Q: The target is a carrier domain-containing protein from Streptomyces: MSTSATDLTSDSVRELLSDRKVFPGLPDDLGEDAELVLDSLGLVWLLHVVEERYGLVVEPTDEDIAGLTSLRRLTAYLRTEHLRTARKGGARDDA

The starting binder is a nanobody, numbered sequentially along its chain: QVQLQESGGGLVQAGGSLRLSCAASGNLSDLRIMGWYRQAPGKEREFVAAILRGGLALYADSVKGRFTISRDNAKNTVYLQMNSLKPEDTAVYYCASGAFDYWGQGTQVTVSS

The two are predicted to dock like this:
């Protein structure tokens, strides 16, 4: 199911993180700039959920992962990857 | 249905190496993320490594630098190369896929001092 990158907001990403398999102890009021630490298993699960919900397949590098230290940075990364995927699929492919 | 078959376990001396294999069948989405867990007697099952279809590999801190996960997408097979083995690596190793809802039967790895 294809969705727009604008559907990836801090709120929707926070909801993805609230999945018990991704981050079982996520604070309900996590600020956008608060330190976010995902272990490897949580990241694996997050990547699975992102693909399932948004159809977005991302392949972060180790450098990318090191930069995913807050909700804001994670949201920006996912939005950037979603836009990159849409551009590869065509200039105005909104289907 | 997903089917997972592990092989390659055995007895090895500390400092040695083993390579585990997991032959998989199932639909593409269930095999997108594959990985390994292990369970030592009396302990909880522990995440070891995972690999995405595109090749991104992720590791538990306890094995990083010593273990390497890889996959051959044409054969639907995932490998775990285990180097510099320690007695604490002794466990049954399980292949897993499909957001880790699917598990193989396990293969025993025993590392003697």
């Amino acid at each position: 199911m294809s969705t727009s990158a604008t559907d990836l907001t801090s709120d929707s990403v926070r909801e993805l993180l609230s999945d018990r398999k991704v981050f079982p102890g996520l604070p309900d009021d996590l600020g956008e700039d608060a330190e976010l630490v995902l272990d490897s298993l949580g990241l694996v699960w997050l990547l699975h959920v992102v693909e399932e919900r948004y159809g977005l397949v991302v392949e972060p590098t180790d450098e990318d992962i090191a930069g995913l230290t807050s909700l804001r940075r994670l949201t920006a990364y996912l939005r950037t990857e979603h836009l990159r995927t849409a551009r590869k699929g065509g200039a105005r492919d909104d289907a | 249905q997903v089917q997972l078959q592990e092989s390659g376990g055995g007895l090895v001396q500390a400092g040695g190496s083993l390579r585990l294999s997991c032959a998989a069948s199932g639909n593409l989405s269930d095999l997108r993320i594959m990985g390994w867990y292990r369970q030592a007697p009396g302990k909880e099952r522990e995440f070891v490594a995972a690999i995405l279809r595109g090749g991104l590999a992720l590791y538990a801190d306890s094995v990083k630098g010593r273990f390497t996960i890889s996959r051959d997408n044409a054969k639907n097979t995932v490998y775990l190369q285990m180097n510099s083995l320690k007695p604490e690596d002794t466990a049954v190793y399980y292949c897993a896929s499909g957001a880790f809802d699917y598990w193989g039967q396990g293969t025993q790895v025993t590392v003697s001092s």

A: All structures and effects here are predictions, and none comes from a binding measurement.

Q: What happens when the binder has L to F at position 58 and A to L at 99?

A: Predicted binding is weaker than for the parent, the best design so far. The parent's L58, in CDR2, rests on target L43 and V44, while A99, in CDR3, meets target W45 and H48. Larger side chains may crowd these helical residues, but the mutant has no reliable placement, and neither change can be singled out.

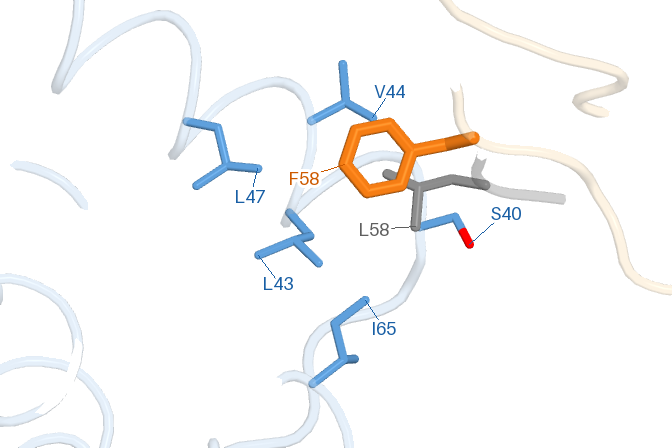
L to F at 58 near target L43 and V44, with old side chains gray, new ones orange and target residues blue. These views use one predicted model apiece and draw its polar contacts as dashes; the text counts only contacts that most of the models share.

Q: And L to D at 52?

A: This is predicted to be very harmful. Binder L52, in CDR2, lies against target L47 and E59. The mutant's pose is uncertain, but aspartate probably sacrifices hydrophobic contact and brings a negative charge near the glutamate.

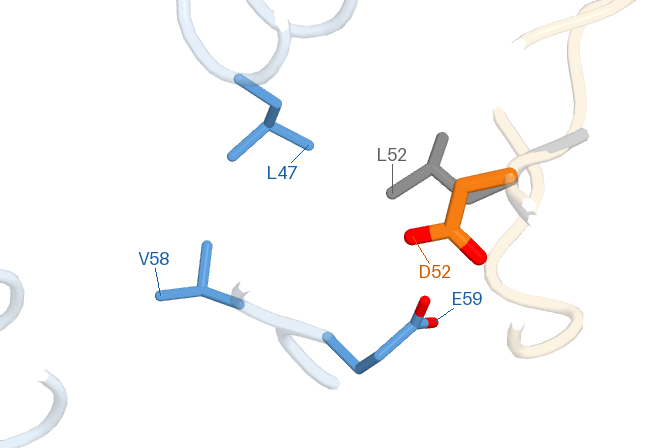
L to D at 52, overlaid on the parent's pose, with target L47 and E59.

Q: What about R to N at 32 with L to R at 58?

A: The predicted effect is negative. Binder R32, in CDR1, touches target V57 and forms a salt bridge with E51, which neutral asparagine cannot do. Arginine at 58 brings charge to a hydrophobic contact. Either could matter, and no dependable pose emerges.

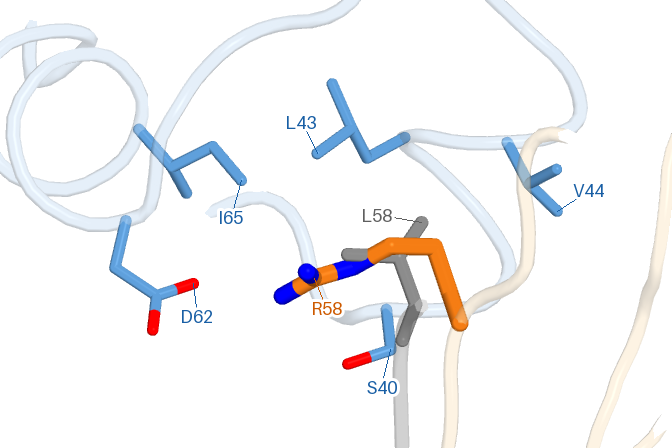
L to R at 58, with target L43, V44 and D62.

Q: Take L to N at 58, G to L at 98 and A to P at 99.

A: Together they are predicted to impair binding severely, leaving the pose unresolved. Binder G98 has no consistent target contact to lose. Asparagine is a polar substitute against target L43 and V44, and proline may distort CDR3 beside target W45 and H48, but their effects cannot be separated.

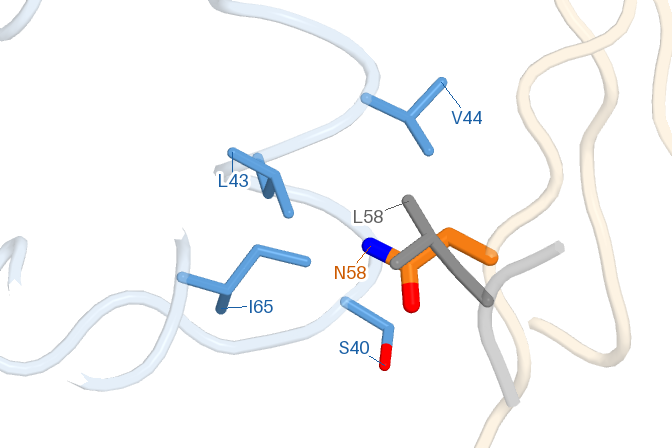
L to N at 58, with target L43 and V44.

Q: How does I to H at 33 fare?

A: Predicted binding is much weaker. Binder I33, in CDR1, nestles against target V44 and H48. A flat, polar ring plausibly fits there less well than a branched hydrocarbon, though the mutant's position is too uncertain to confirm that.

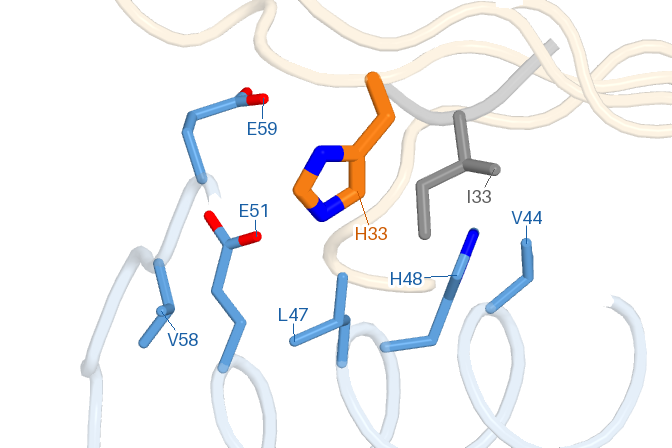
I to H at 33, with target V44, L47 and H48.

Q: What of L to W at 52 with G to I at 55?

A: The pair is predicted to diminish binding greatly. Tryptophan adds bulk where leucine meets target L47 and E59. Binder G55 only grazes E59, but isoleucine could restrict the CDR2 turn. Without a trustworthy pose, the cause stays open.

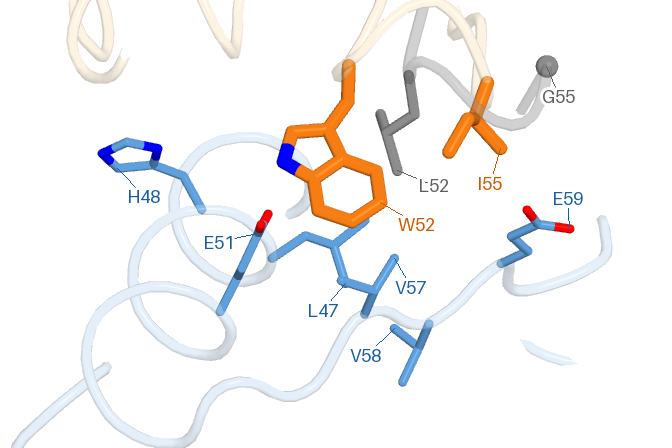
L to W at 52 and G to I at 55, with target L47, V57 and E59.

Q: Next, I to L at 33, L to E at 52 and L to F at 56?

A: The predicted effect is strongly negative, with no settled pose. Binder L56, in CDR2, contacts target P60 and I65 in the parent. The changes at 33 and 56 stay hydrophobic, whereas glutamate at 52 puts an acid near target E59, as aspartate does. That makes it a suspect, although it is not isolated.

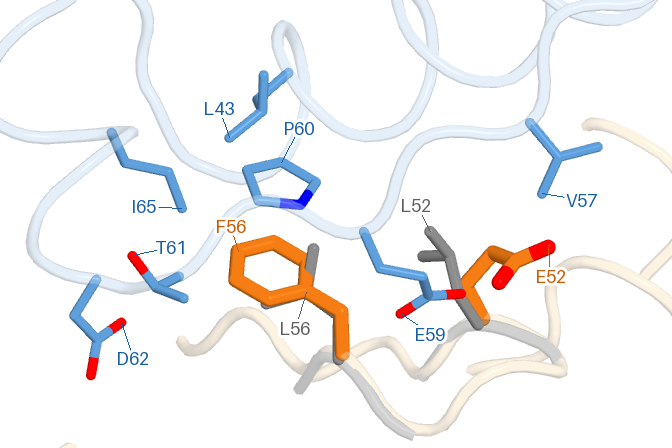
L to F at 56 and L to E at 52, overlaid on the parent's pose, with target E59, P60 and I65.

Q: And L to G at 52, G to S at 54 and F to E at 100?

A: These are predicted to be highly harmful. Position 52 loses its side chain, and a charge replaces the CDR3 ring that covers target L41 and V44. Serine may also disturb the backbone hydrogen bond from binder G54 to target E59. No clear pose distinguishes these possibilities.

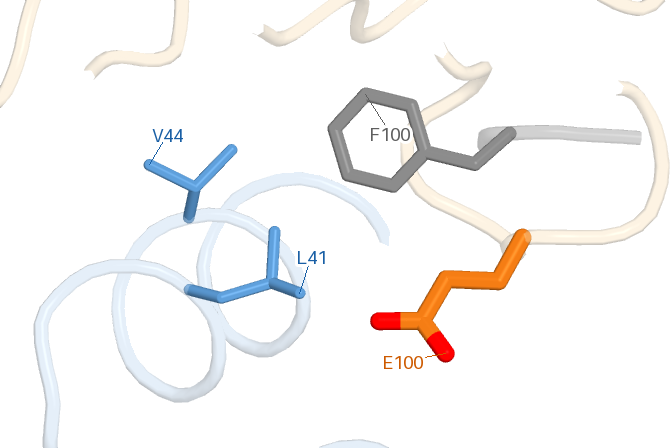
F to E at 100, with target L41 and V44.

Q: What does L to H at 56 do?

A: It is predicted to impair binding. Histidine keeps contact with target I65, loses P60, and gains contact and a hydrogen bond with D62. The new bond apparently does not repay the loss of hydrophobic contact.

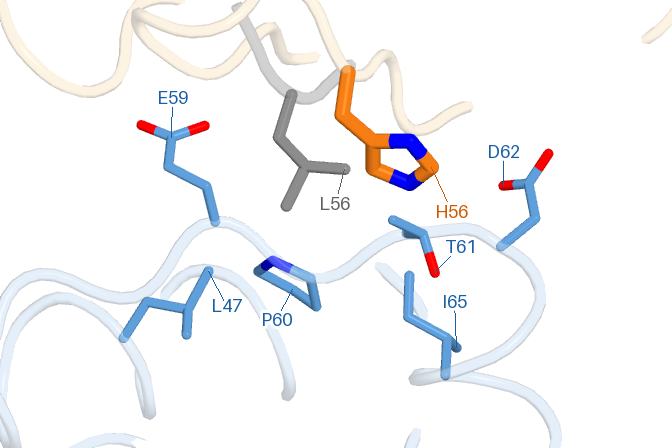
L to H at 56, with target P60, D62 and I65.

Q: How about I to V at 33 and F to R at 100?

A: Predicted binding is far weaker, and the pose is unreliable. Valine offers less surface to target V44 and H48, while arginine brings charge toward target L41 and V44. Both charged replacements for F100 occur in poor mutants, though always alongside other changes.

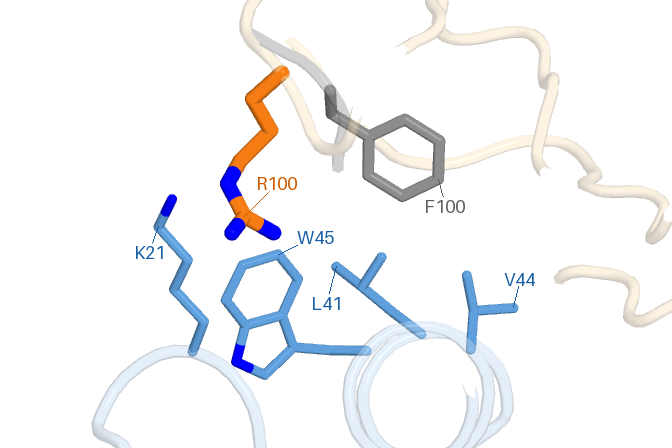
F to R at 100, overlaid on the parent's pose, with target K21, L41 and V44.

Q: And L to D at 58?

A: The predicted effect is large and negative. Although the mutant cannot be placed with confidence, burying an acid against target L43 and V44 would probably be costly. The starting design remains the parent.

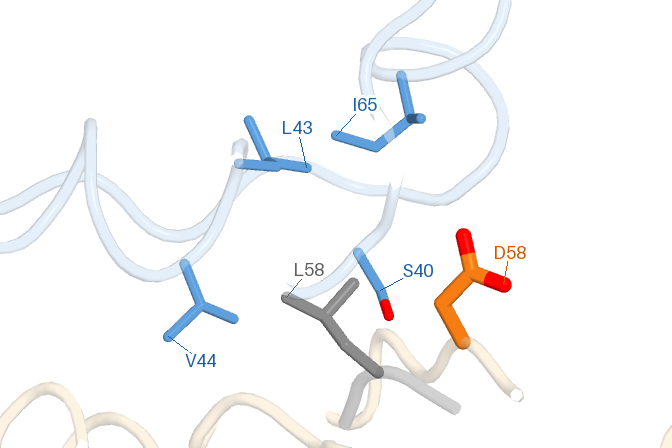
L to D at 58, with target L43 and V44.

Q: What about L to F at 52, Y to H at 59 and G to L at 98?

A: This combination is predicted to improve binding and becomes the parent. F52 keeps target L47 and trades E59 for V44, while L98 gains contact with target W45. H59, in CDR2, preserves the backbone hydrogen bond to target S40. Elsewhere, binder R32 leaves target V57, and binder F100 leaves V44.

Better hydrophobic coverage of the helix may explain the gain, but no single change earns the credit. L98 also appears in the poor mutant with N58 and P99, so its companions matter.

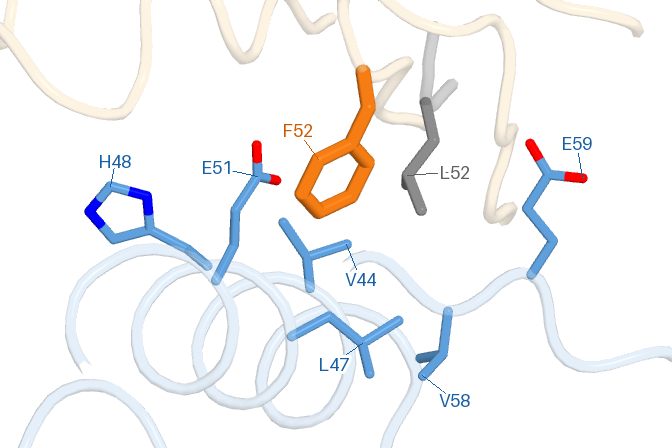
L to F at 52, with target V44, L47 and E59.

Q: Now L to F at 56 by itself?

A: It is predicted to be helpful and is carried forward. The parent's leucine now lies against target E59 and P60, and phenylalanine meets the same residues. The contacts alone do not explain the gain, though a broader ring may cover this loop better. Its earlier poor showing comes with L33 and E52, on a different parent.

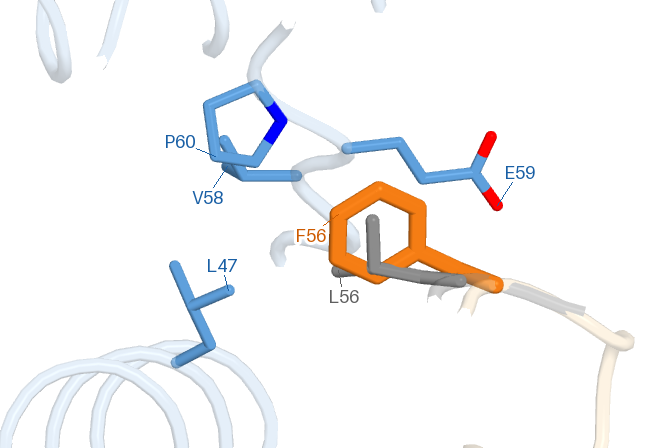
L to F at 56, with target E59 and P60.

Q: What follows from F to W at 52 with G to R at 54?

A: Predicted binding is stronger, and both changes enter the parent. W52 retains target V44 and L47. Glycine at 54 has no stable contact by now, whereas arginine forms salt bridges with target E51 and E59 and lies along V57 and E59. Binder framework residue F47 also gains target V44.

Charge pairing is an appealing explanation, but it is not isolated. Tryptophan evidently can fit at 52, so its earlier poor result may reflect I55 or the different parent.

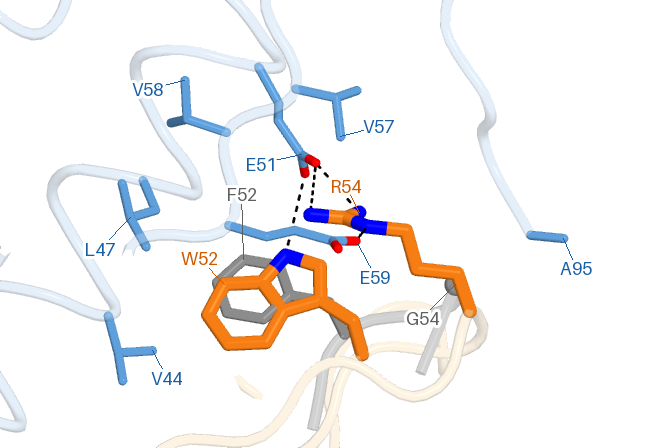
F to W at 52 and G to R at 54, with target V44, L47, E51 and E59.

Q: And H back to Y at 59, with A to S at 99?

A: The pair is predicted to be harmless, with no real gain, so the parent stays. Either ring at 59 permits the backbone hydrogen bond to target S40. Binder A99 only brushes target W45, and serine makes no lasting contact, so little seems to be at stake.

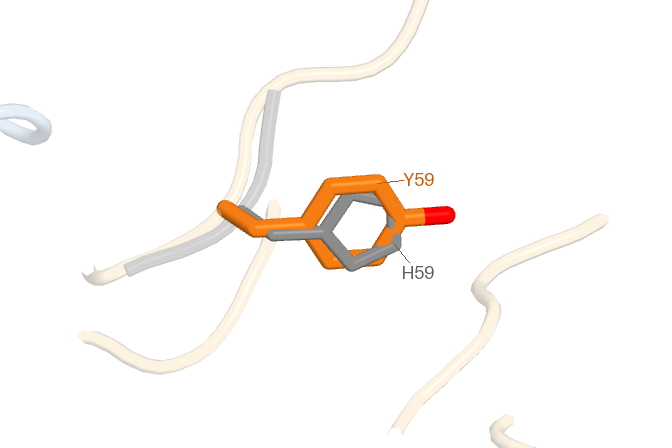
H to Y at 59, with no target residue close enough to draw.

Q: What about R to W at 53 and H to Q at 59?

A: They are predicted to diminish binding sharply and are not kept. Binder R53, in CDR2, skims target D94 and A95, whereas tryptophan finds no regular partner. Q59 loses the backbone hydrogen bond and only just reaches target S40. A shift in CDR2 or the loss of positive charge could contribute, but these contacts do not fully explain so large a drop.

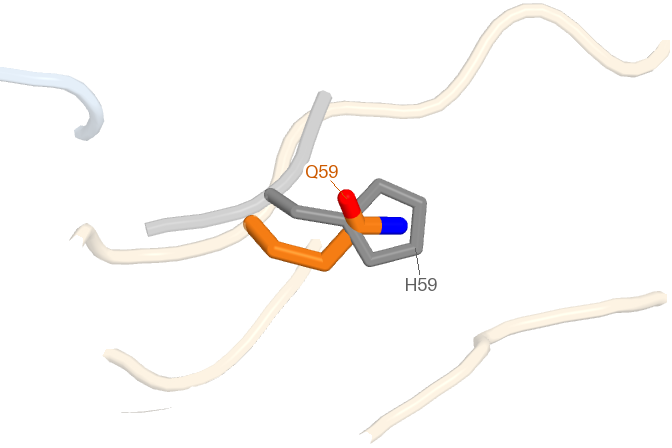
H to Q at 59, with no target residue near enough to show.

Q: Which design is best overall?

A: It carries W52, R54, F56, H59 and L98. Its predicted binding is far stronger than the starting design's, with moderate confidence in the interface. Its sequence is: QVQLQESGGGLVQAGGSLRLSCAASGNLSDLRIMGWYRQAPGKEREFVAAIWRRGFALHADSVKGRFTISRDNAKNTVYLQMNSLKPEDTAVYYCASLAFDYWGQGTQVTVSS

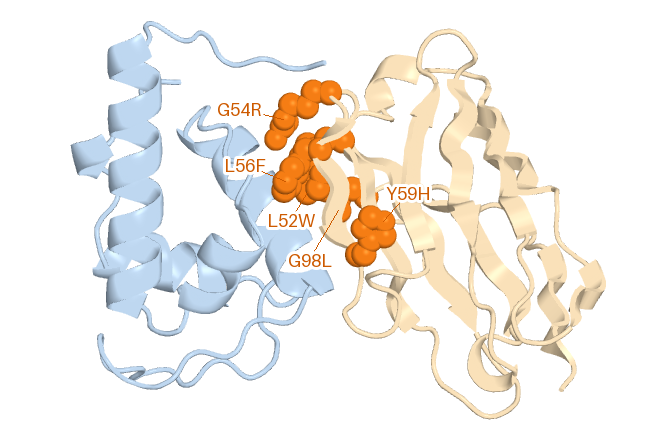
The final complex, with the target pale blue, the binder pale orange and side chains that differ from the start as orange spheres.

Q: What does this target want from a binder?

A: The predictions favor hydrophobic coverage of its helix. Binder W52 covers target V44 and L47, L58 covers L43 and V44, and L98 meets V44, W45 and H48. Binder I33 adds contact with target H48, while binder Y37, F47 and A50 fill in around target L41 and V44. An aromatic ring at 56 suits target L47, E59 and P60.

Around this core, they favor positive side chains facing acids. Binder R32 pairs with target E51 and E52 and hydrogen-bonds to H48, R54 pairs with target E51 and E59, and framework K64 pairs with target D62. Histidine or tyrosine at 59 supports the backbone bond to target S40.

The clearest things to avoid are aspartate at 52 or 58 and histidine at 33 or 56, each predicted to weaken binding by itself. Charge at 100, isoleucine at 55, proline at 99 and the W53 and Q59 pair also look unfavorable, but that evidence comes only from combined changes.